# A minibinder for TsaE, one question at a time

The target is TsaE, a bacterial protein involved in making the tRNA modification threonylcarbamoyladenosine.

Target sequence: MRKEEFISHNQAQTEDIGARLAQALTGGEVLALYGGLGAGKTAFTRGLARGLGIARPVTSPTFTLLHQYKGHLALNHFDVYRLSSVEEAEDIGIDEIMQADGVTVIEWPERVEELLDDKTIVVKIEGSGDEPRVLTVLWP

Its site combines hydrophobic residues, including F63, L65, L66, L83 and I92, with the basic R56 and R82 and the acidic E88 and D91.

Starting minibinder, 86 residues: QNHNKIGLVEFGKKSIAIQRAIKNGDDEELKRLIKFFEDLGFEPMVEILKEVLEAKGTPDEKLVLLDEKMIEAKDEIPAYIDFKNQ

Co-folded model of the target and the binder:
């Protein structure tokens, strides 16, 4: 396990951190993205997508559950906040997608922690309001 | 006013199918998806998908339009989804 910490003062810096992390990705990774509402999870994901060469704007798939993007590597962006069980996540195919060659980002991973393993990259975003965010990345 | 609800998981699967149809330029599949939501009485989705079907642009531009319209309807769409609080 390796730990990296970043401090972000605005959405653009959060995006830049995401873009930097994308440089370490080769495909097949799963990022579990922890953080409260408004912490910057989608801004981080926009940055990650930019680092993967994705030009399409990234939006949170709250009701749609999954948005898929094509870039240098595919990006599978899940928001599982509204799912009530791991079984529902499996029904939409999250486990199959997690094992494919793309990069998978899961917002609200608390709902699907049973599907995560010791290869999962953990990204925690702490902070709220006008205060800086602390991003902690735990590499497997 | 009277409509059938769709389960959250089934809506997610339909959303994935919509995105795939747009990405592939598969207008016939998109029309089948519109019919599916018409049969449910899910009018916000019908209106969104018809607009996307008729829009001009690349698949990526149509996906952006889809995303924008979904955000615009974010307060209406939940009324049609069964979130299944078990």
């Amino acid at each position: 396990m390796r730990k990296e910490e970043f401090i972000s003062h605005n959405q653009a810096q959060t995006e830049d951190i995401g873009a930097r992390l994308a440089q370490a990705l080769t495909g097949g990774e799963v990022l579990a993205l922890y953080g409260g509402l408004g912490a910057g999870k989608t801004a981080f994901t926009r940055g990650l997508a930019r680092g993967l060469g994705i030009a399409r704007p990234v939006t949170s798939p709250t009701f749609t559950l999954l948005h898929q993007y094509k870039g240098h590597l595919a990006l599978n962006h899940f928001d599982v906040y509204r799912l009530s069980s791991v079984e529902e996540a499996e029904d939409i195919g999250i486990d199959e997608i997690m094992q494919a060659d793309g990069v998978t980002v899961i917002e609200w991973p608390e709902r699907v922690e049973e599907l995560l393993d010791d290869k999962t990259i953990v990204v925690k975003i702490e902070g709220s309001g006008d205060e800086p965010r602390v991003l902690t990345v735990l590499w497997p | 006013q009277n409509h059938n609800k769709i389960g959250l998981v089934e809506f997610g699967k339909k959303s994935i199918a919509i995105q795939r149809a747009i990405k592939n330029g598969d207008d016939e599949e998109l029309k089948r998806l519109i019919k599916f939501f018409e049969d449910l009485g899910f009018e916000p989705m019908v209106e969104i998908l018809k607009e996307v079907l008729e829009a001009k642009g690349t698949p990526d531009e149509k996906l952006v339009l889809l995303d924008e319209k979904m955000i615009e309807a974010k307060d209406e769409i939940p009324a049609y989804i069964d979130f299944k609080n078990q």

The binder faces this site with helix 1, helix 4 and the loop that follows. All structures and outcomes here come from computational predictions of the complex and its interface, not from measurement. Each mutant is made from the parent sequence, the best design so far, and compared with it. Swaps are always in the binder.

## The end loop and the helical faces

Q: Does F83→E, in the binder's end loop, favour or disfavour binding?

A: It is predicted to do neither, so the parent sequence stays. F83 rests against target F63 and R82, whereas glutamate gives up F63 and forms a salt bridge with R82. The charge pair may roughly repay the lost packing.

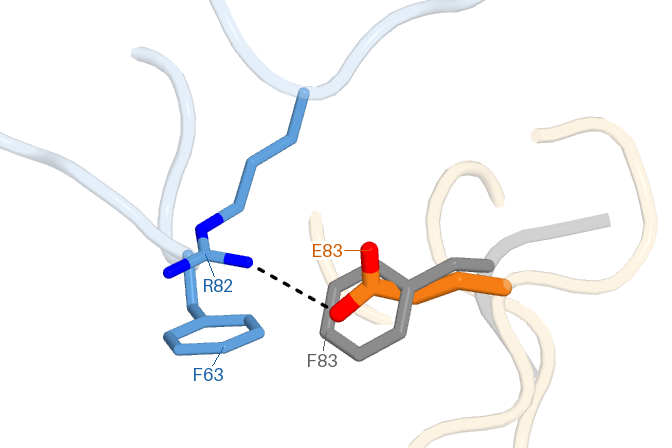
F83→E beside target F63 and R82, with the old side chain gray, the new one orange and target residues blue. Dashes in these pictures mark polar contacts in a single prediction; the text follows the consensus of the predictions, so the two can differ.

Q: Can the K13→F mutant, in helix 1, out-bind the parent sequence?

A: No, it falls far short in the prediction. K13 hydrogen-bonds to the backbone of target D91 and leans on target I92. A phenyl ring cannot donate that bond, which may matter, but the mutant has no reliable modelled placement to inspect.

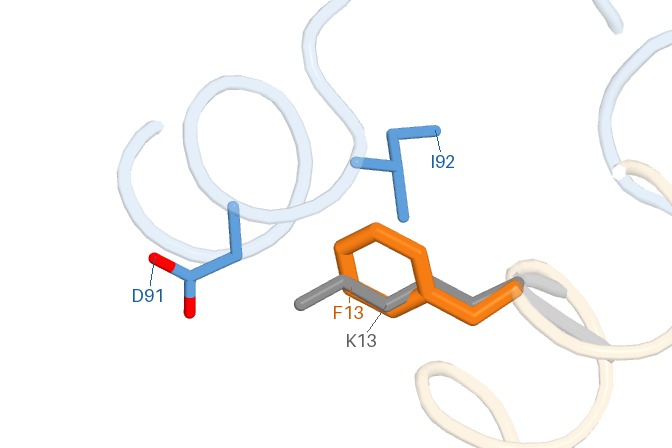
K13→F with target D91 and I92.

Q: Does pairing V9→R in helix 1 with I71→K in helix 4 leave binding unchanged?

A: No, predicted binding drops steeply. V9 fits against target E88, D91 and I92, while I71 grazes target T59. Arginine might seem suited to those acids, yet the mutant cannot be positioned with confidence. Both swaps put charge in place of a hydrophobic group, and neither can be blamed alone.

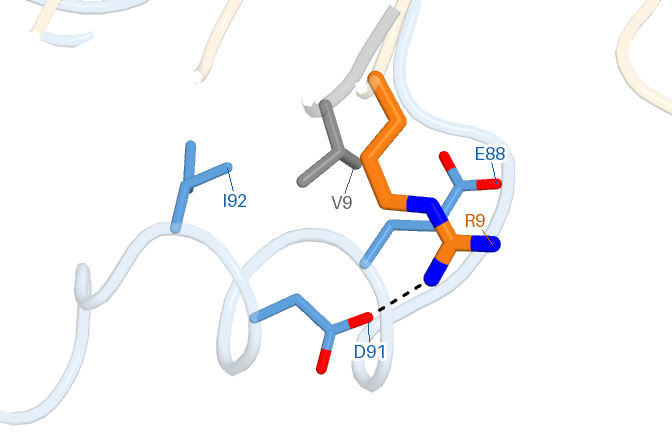
V9→R with target E88, D91 and I92.

Q: Is M70→Q, in helix 4, favourable or unfavourable for binding?

A: It is predicted to be favourable, and Q70 enters the parent sequence. Both side chains only brush target T64, and binder V64 loses its contact with target P57. These contacts do not explain the gain.

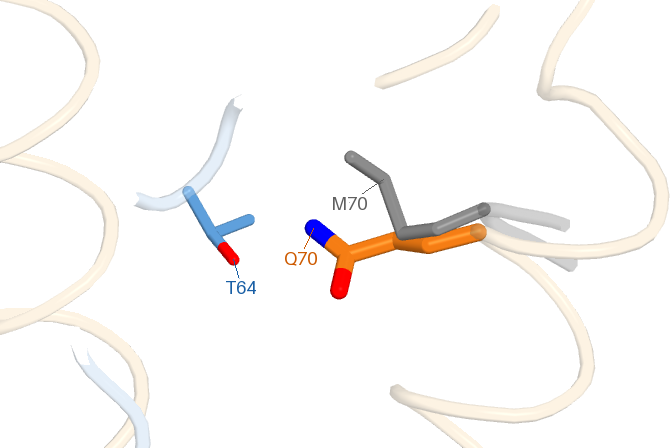
M70→Q with target T64.

Q: Can the loop mutant K84→P bind better than this parent sequence?

A: No, it is computed to fall short and is set aside. K84 has no stable target partner here, while proline meets target S84. That added contact does not account for the decline; losing a charge or restricting the backbone might.

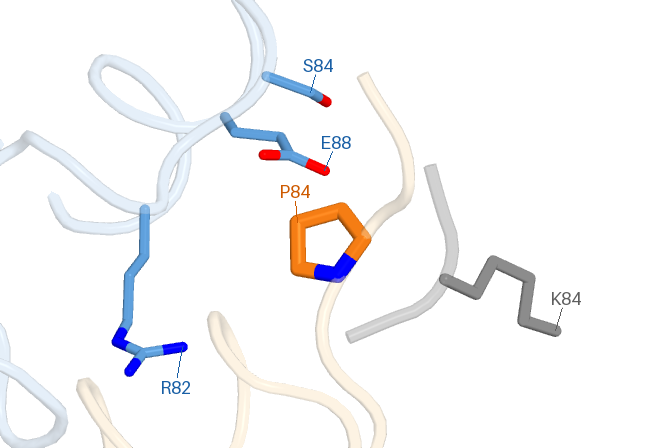
K84→P with target R82, S84 and E88.

## Around target F63

Q: Does I81→A, in the end loop, leave binding as it is?

A: No, modelled binding falls sharply, so I81 stays. Isoleucine lies against target F63, but alanine keeps no lasting target contact. A lone methyl group is probably too short to reach the ring.

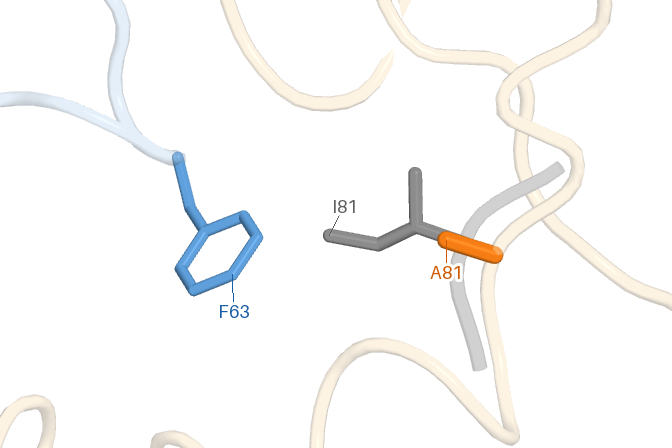
I81→A with target F63.

Q: Does F11→L, in helix 1, help or hinder binding?

A: It greatly hinders predicted binding. F11 packs against target F63 and T64, whereas leucine only skims F63. Binder K13 also loses target I92, although binder D67 gains a hydrogen bond to target H67. Hydrophobicity alone seems a poor substitute for a broad aromatic face.

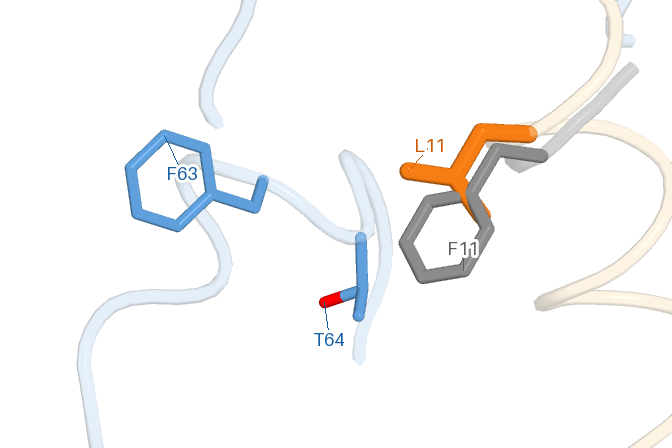
F11→L with target F63 and T64.

Q: Can P78→E, in helix 4, outdo the parent sequence?

A: Yes, it is predicted to bind better, and E78 is carried forward. Glutamate keeps proline's contact with target F63 and adds a salt bridge to target R82, plausibly serving the ring with its carbon stem and the arginine with its charged tip. Binder K74 also reaches target F63. Meanwhile binder D67 trades its salt bridge with target R56 for packing and a hydrogen bond at target T59, which binder I71 leaves.

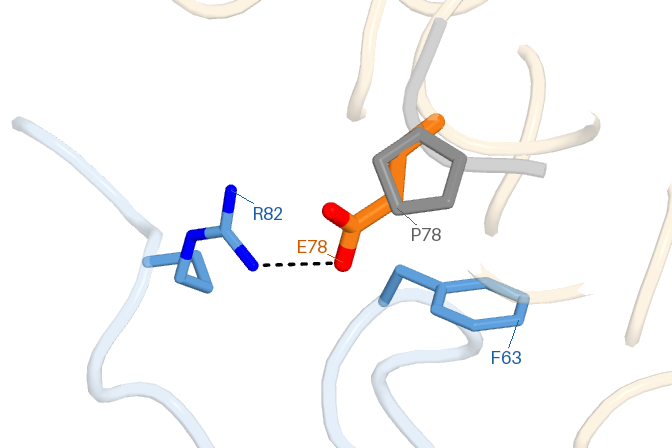
P78→E with target F63 and R82.

Q: Is binding unchanged by F11→V together with K84→Y?

A: No, computed binding goes far down. Valine scarcely reaches target F63 and loses T64. Tyrosine finds no steady partner and removes the salt bridge that K84 now makes with target E88. Binder I71 regains target T59. The result echoes F11→L, though either swap could contribute.

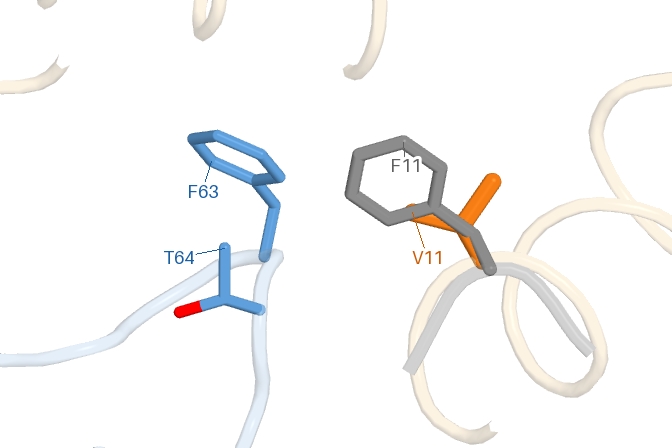
F11→V with target F63 and T64.

Q: Does I81→W favour or disfavour binding?

A: It strongly disfavours predicted binding. Isoleucine sits against target F63, but the tryptophan mutant yields no trustworthy bound arrangement. Since alanine also fares badly, this position probably needs a particular size and shape.

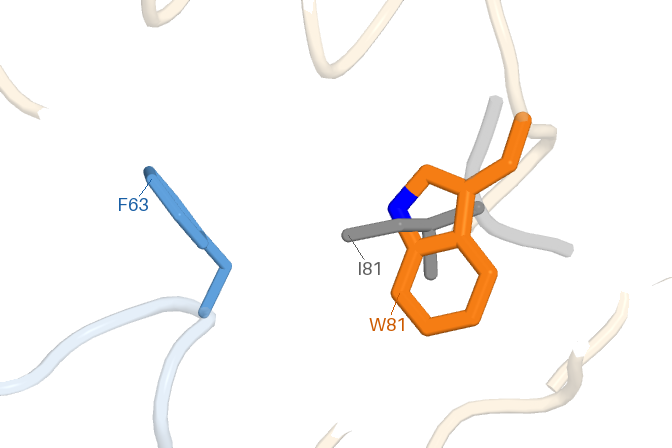
I81→W, laid onto the parent sequence's pose, with target F63.

## Along helix 1

Q: Can a mutant with S15→G and Q19→Y out-bind the parent sequence?

A: No, it is predicted to fall far short. S15 touches target T64, while Q19 hydrogen-bonds to the backbone of target L66 and Q68 and rests on H67. The mutant's placement is uncertain. Glycine may loosen the helix and tyrosine may spoil the bonding geometry, but the effects cannot be separated.

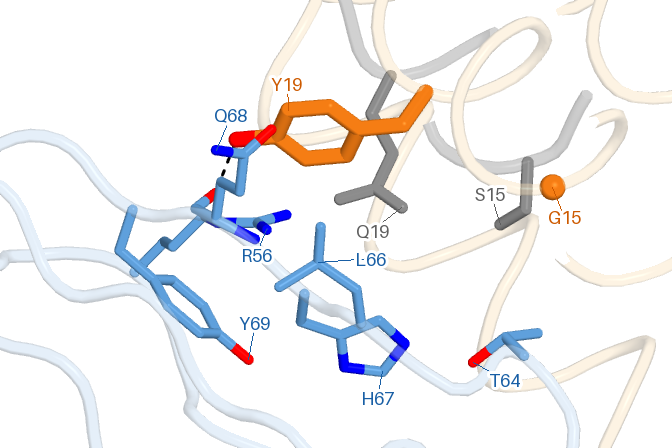
S15→G and Q19→Y with target R56, T64, L66, H67, Q68 and Y69.

Q: Does L8→S leave binding unchanged?

A: No, expected binding drops a long way. L8 nestles among target F63, L65, R82 and L83, while serine only grazes L65 and R82. Binder Q70 picks up target F63, but the small polar serine probably leaves this largely hydrophobic patch poorly filled.

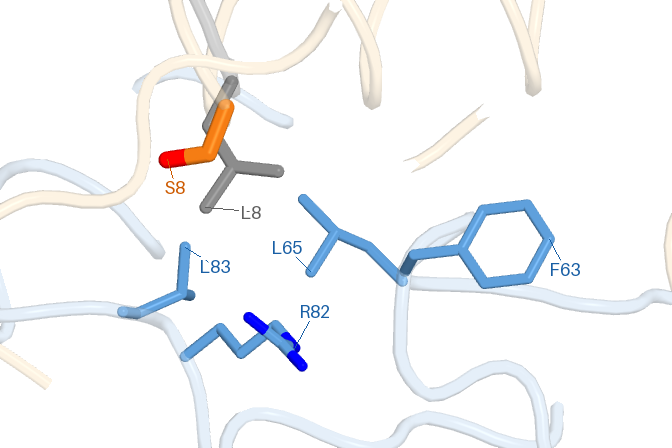
L8→S with target F63, L65, R82 and L83.

## Helix 4 and the adjoining loop

Q: Do V64→T and K84→P together favour or disfavour binding?

A: They favour it in the prediction, and both join the parent sequence. In helix 4, threonine contacts target P57, whereas valine by now rests on target R56. Proline exchanges the salt bridge to target E88 for packing against target S84. Binder D60 gains contact with target R56, binder D67 leaves target T59 to restore its R56 salt bridge, and binder Q70 meets target F63.

K84→P alone is unfavourable in an earlier parent sequence, which also lacks E78. Context may therefore matter, and neither swap earns sole credit.

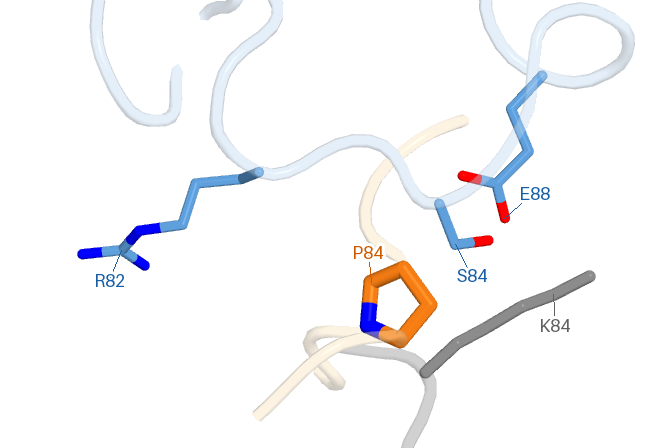
K84→P with target R82, S84 and E88.

Q: Can K74→R, in helix 4, beat the parent sequence?

A: No, predicted binding ties, and K74 stays. Both side chains lie against target F63. Lysine's close approach to the like-charged target R82 disappears, but so does binder N85's hydrogen bond to the backbone of target Y81.

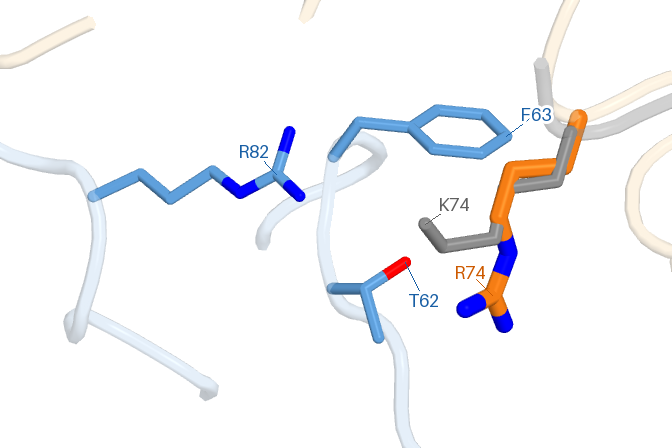
K74→R with target T62, F63 and R82.

Q: Does binding stay the same with F83→L?

A: No, modelled binding goes down. Leucine keeps target R82 but loses target F63, as does binder Q70. Glutamate at position 83 also loses F63, yet ties in the starting design, perhaps because it offers a salt bridge that leucine cannot.

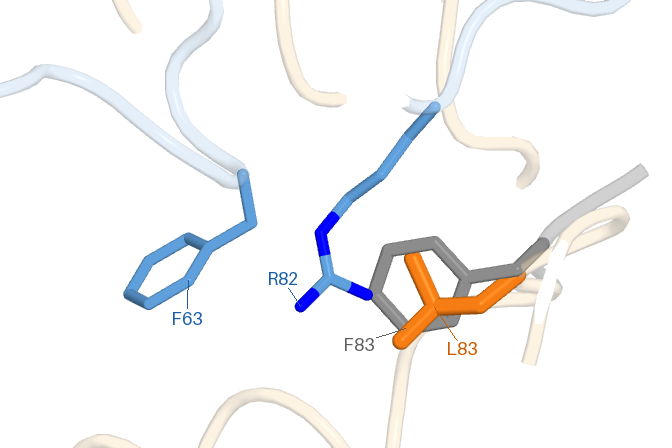
F83→L with target F63 and R82.

## Helix 3 and the contact helices

Q: Do E47→D in helix 3 and D75→E in helix 4 help or hinder binding?

A: Together they are computed to do neither, and are not kept. Both swaps preserve charge, and neither position holds a target contact before or after.

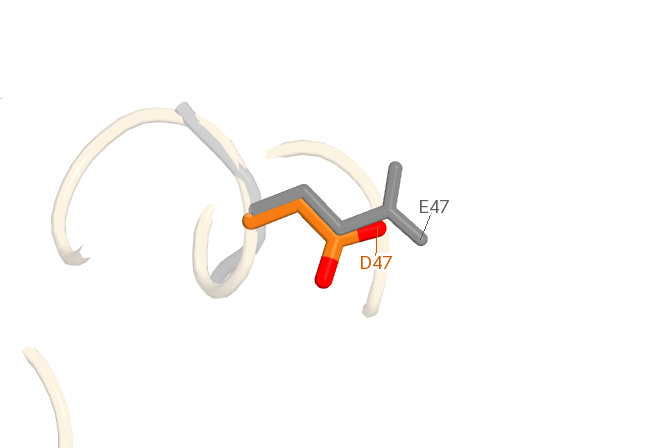
E47→D, with no target residue near enough to draw.

Q: Can E47→D combined with K74→R out-bind the parent sequence?

A: No, the prediction is a tie, so the parent sequence stands. Position 47 still has no stable target partner. R74, like lysine, rests on target F63, and this time stays near the positive target R82. Binder N85 again loses its bond to target Y81, suggesting that this bond contributes little.

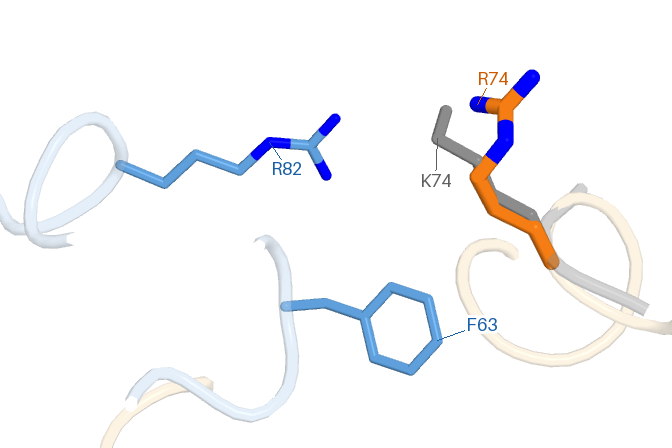
K74→R with target F63 and R82.

Q: Do K13→R and Q19→N, both in helix 1, leave binding unchanged?

A: No, predicted binding falls heavily. Arginine still lies against target D91 and I92, but a backbone hydrogen bond replaces the salt bridge K13 now makes with D91. Asparagine, one carbon shorter than glutamine, loses the backbone bonds to target L66 and Q68 and the packing on H67.

Binder L8 loses target F63 and L65, and binder F11 loses target F63. Binder I16 gains target I92 and I97, and binder D60 forms a salt bridge with target R56. The helix may have shifted, though which swap is responsible remains open.

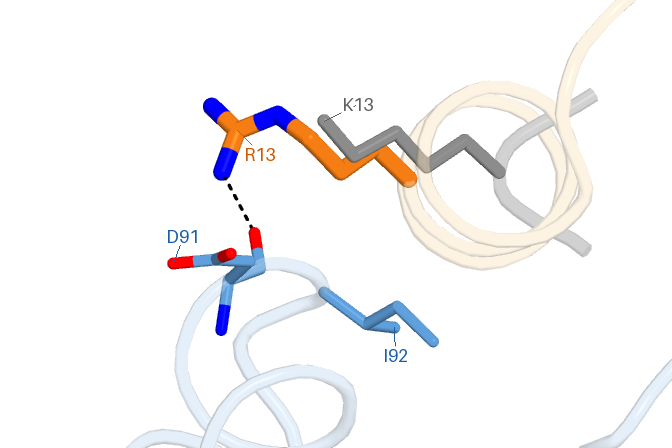
K13→R with target D91 and I92.

Q: Does V46→T, in helix 3, favour or disfavour binding?

A: It is expected to do neither, and V46 stays. The two side chains are similar in shape, and neither engages the target steadily.

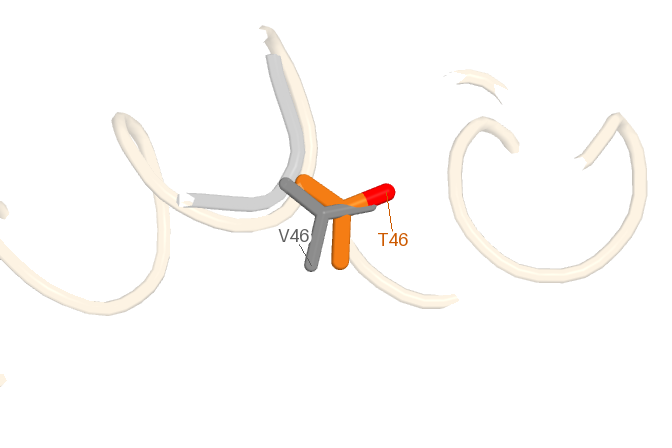
V46→T, with no target residue near enough to draw.

## The whole interface

The best design carries V64→T, M70→Q, P78→E and K84→P. It is predicted to bind far better than the start, and its interface is modelled with confidence.

Final sequence: QNHNKIGLVEFGKKSIAIQRAIKNGDDEELKRLIKFFEDLGFEPMVEILKEVLEAKGTPDEKLTLLDEKQIEAKDEIEAYIDFPNQ

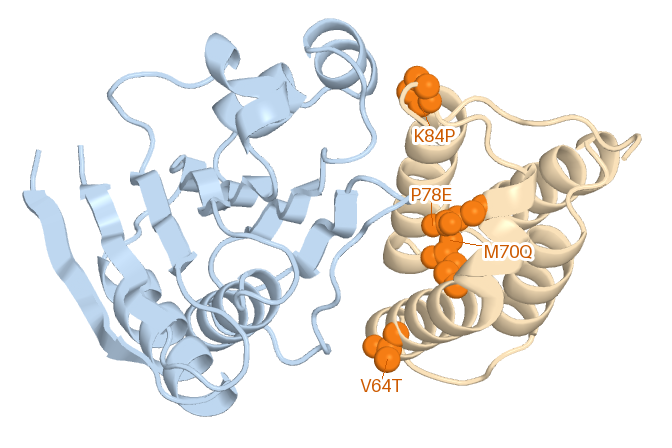
The final complex, with the target pale blue, the binder pale orange and side chains that differ from the start as orange spheres.

The predictions favour a binder that surrounds target F63 with well-fitted hydrophobic side chains: leucine at binder position 8, an aromatic ring at 11 and isoleucine at 81. At 83, phenylalanine does better than leucine, while glutamate ties in the starting design. Glutamate at 78 suits both target F63 and R82.

Along helix 1, they favour keeping lysine at 13 beside target D91 and glutamine at 19 against the target's strand backbone, along with compact V9 and S15, although positions 9, 15 and 19 are tested only in paired swaps. Glutamine at 70 is preferred for unclear reasons, and T64 and P84 are supported as a pair. Conservative swaps at binder positions 46, 47, 74 and 75 make little difference.

The changes to avoid, on these predictions, are shrinking binder residues 8, 11 or 81, placing tryptophan at 81, and putting phenylalanine where K13 meets the target's acidic edge.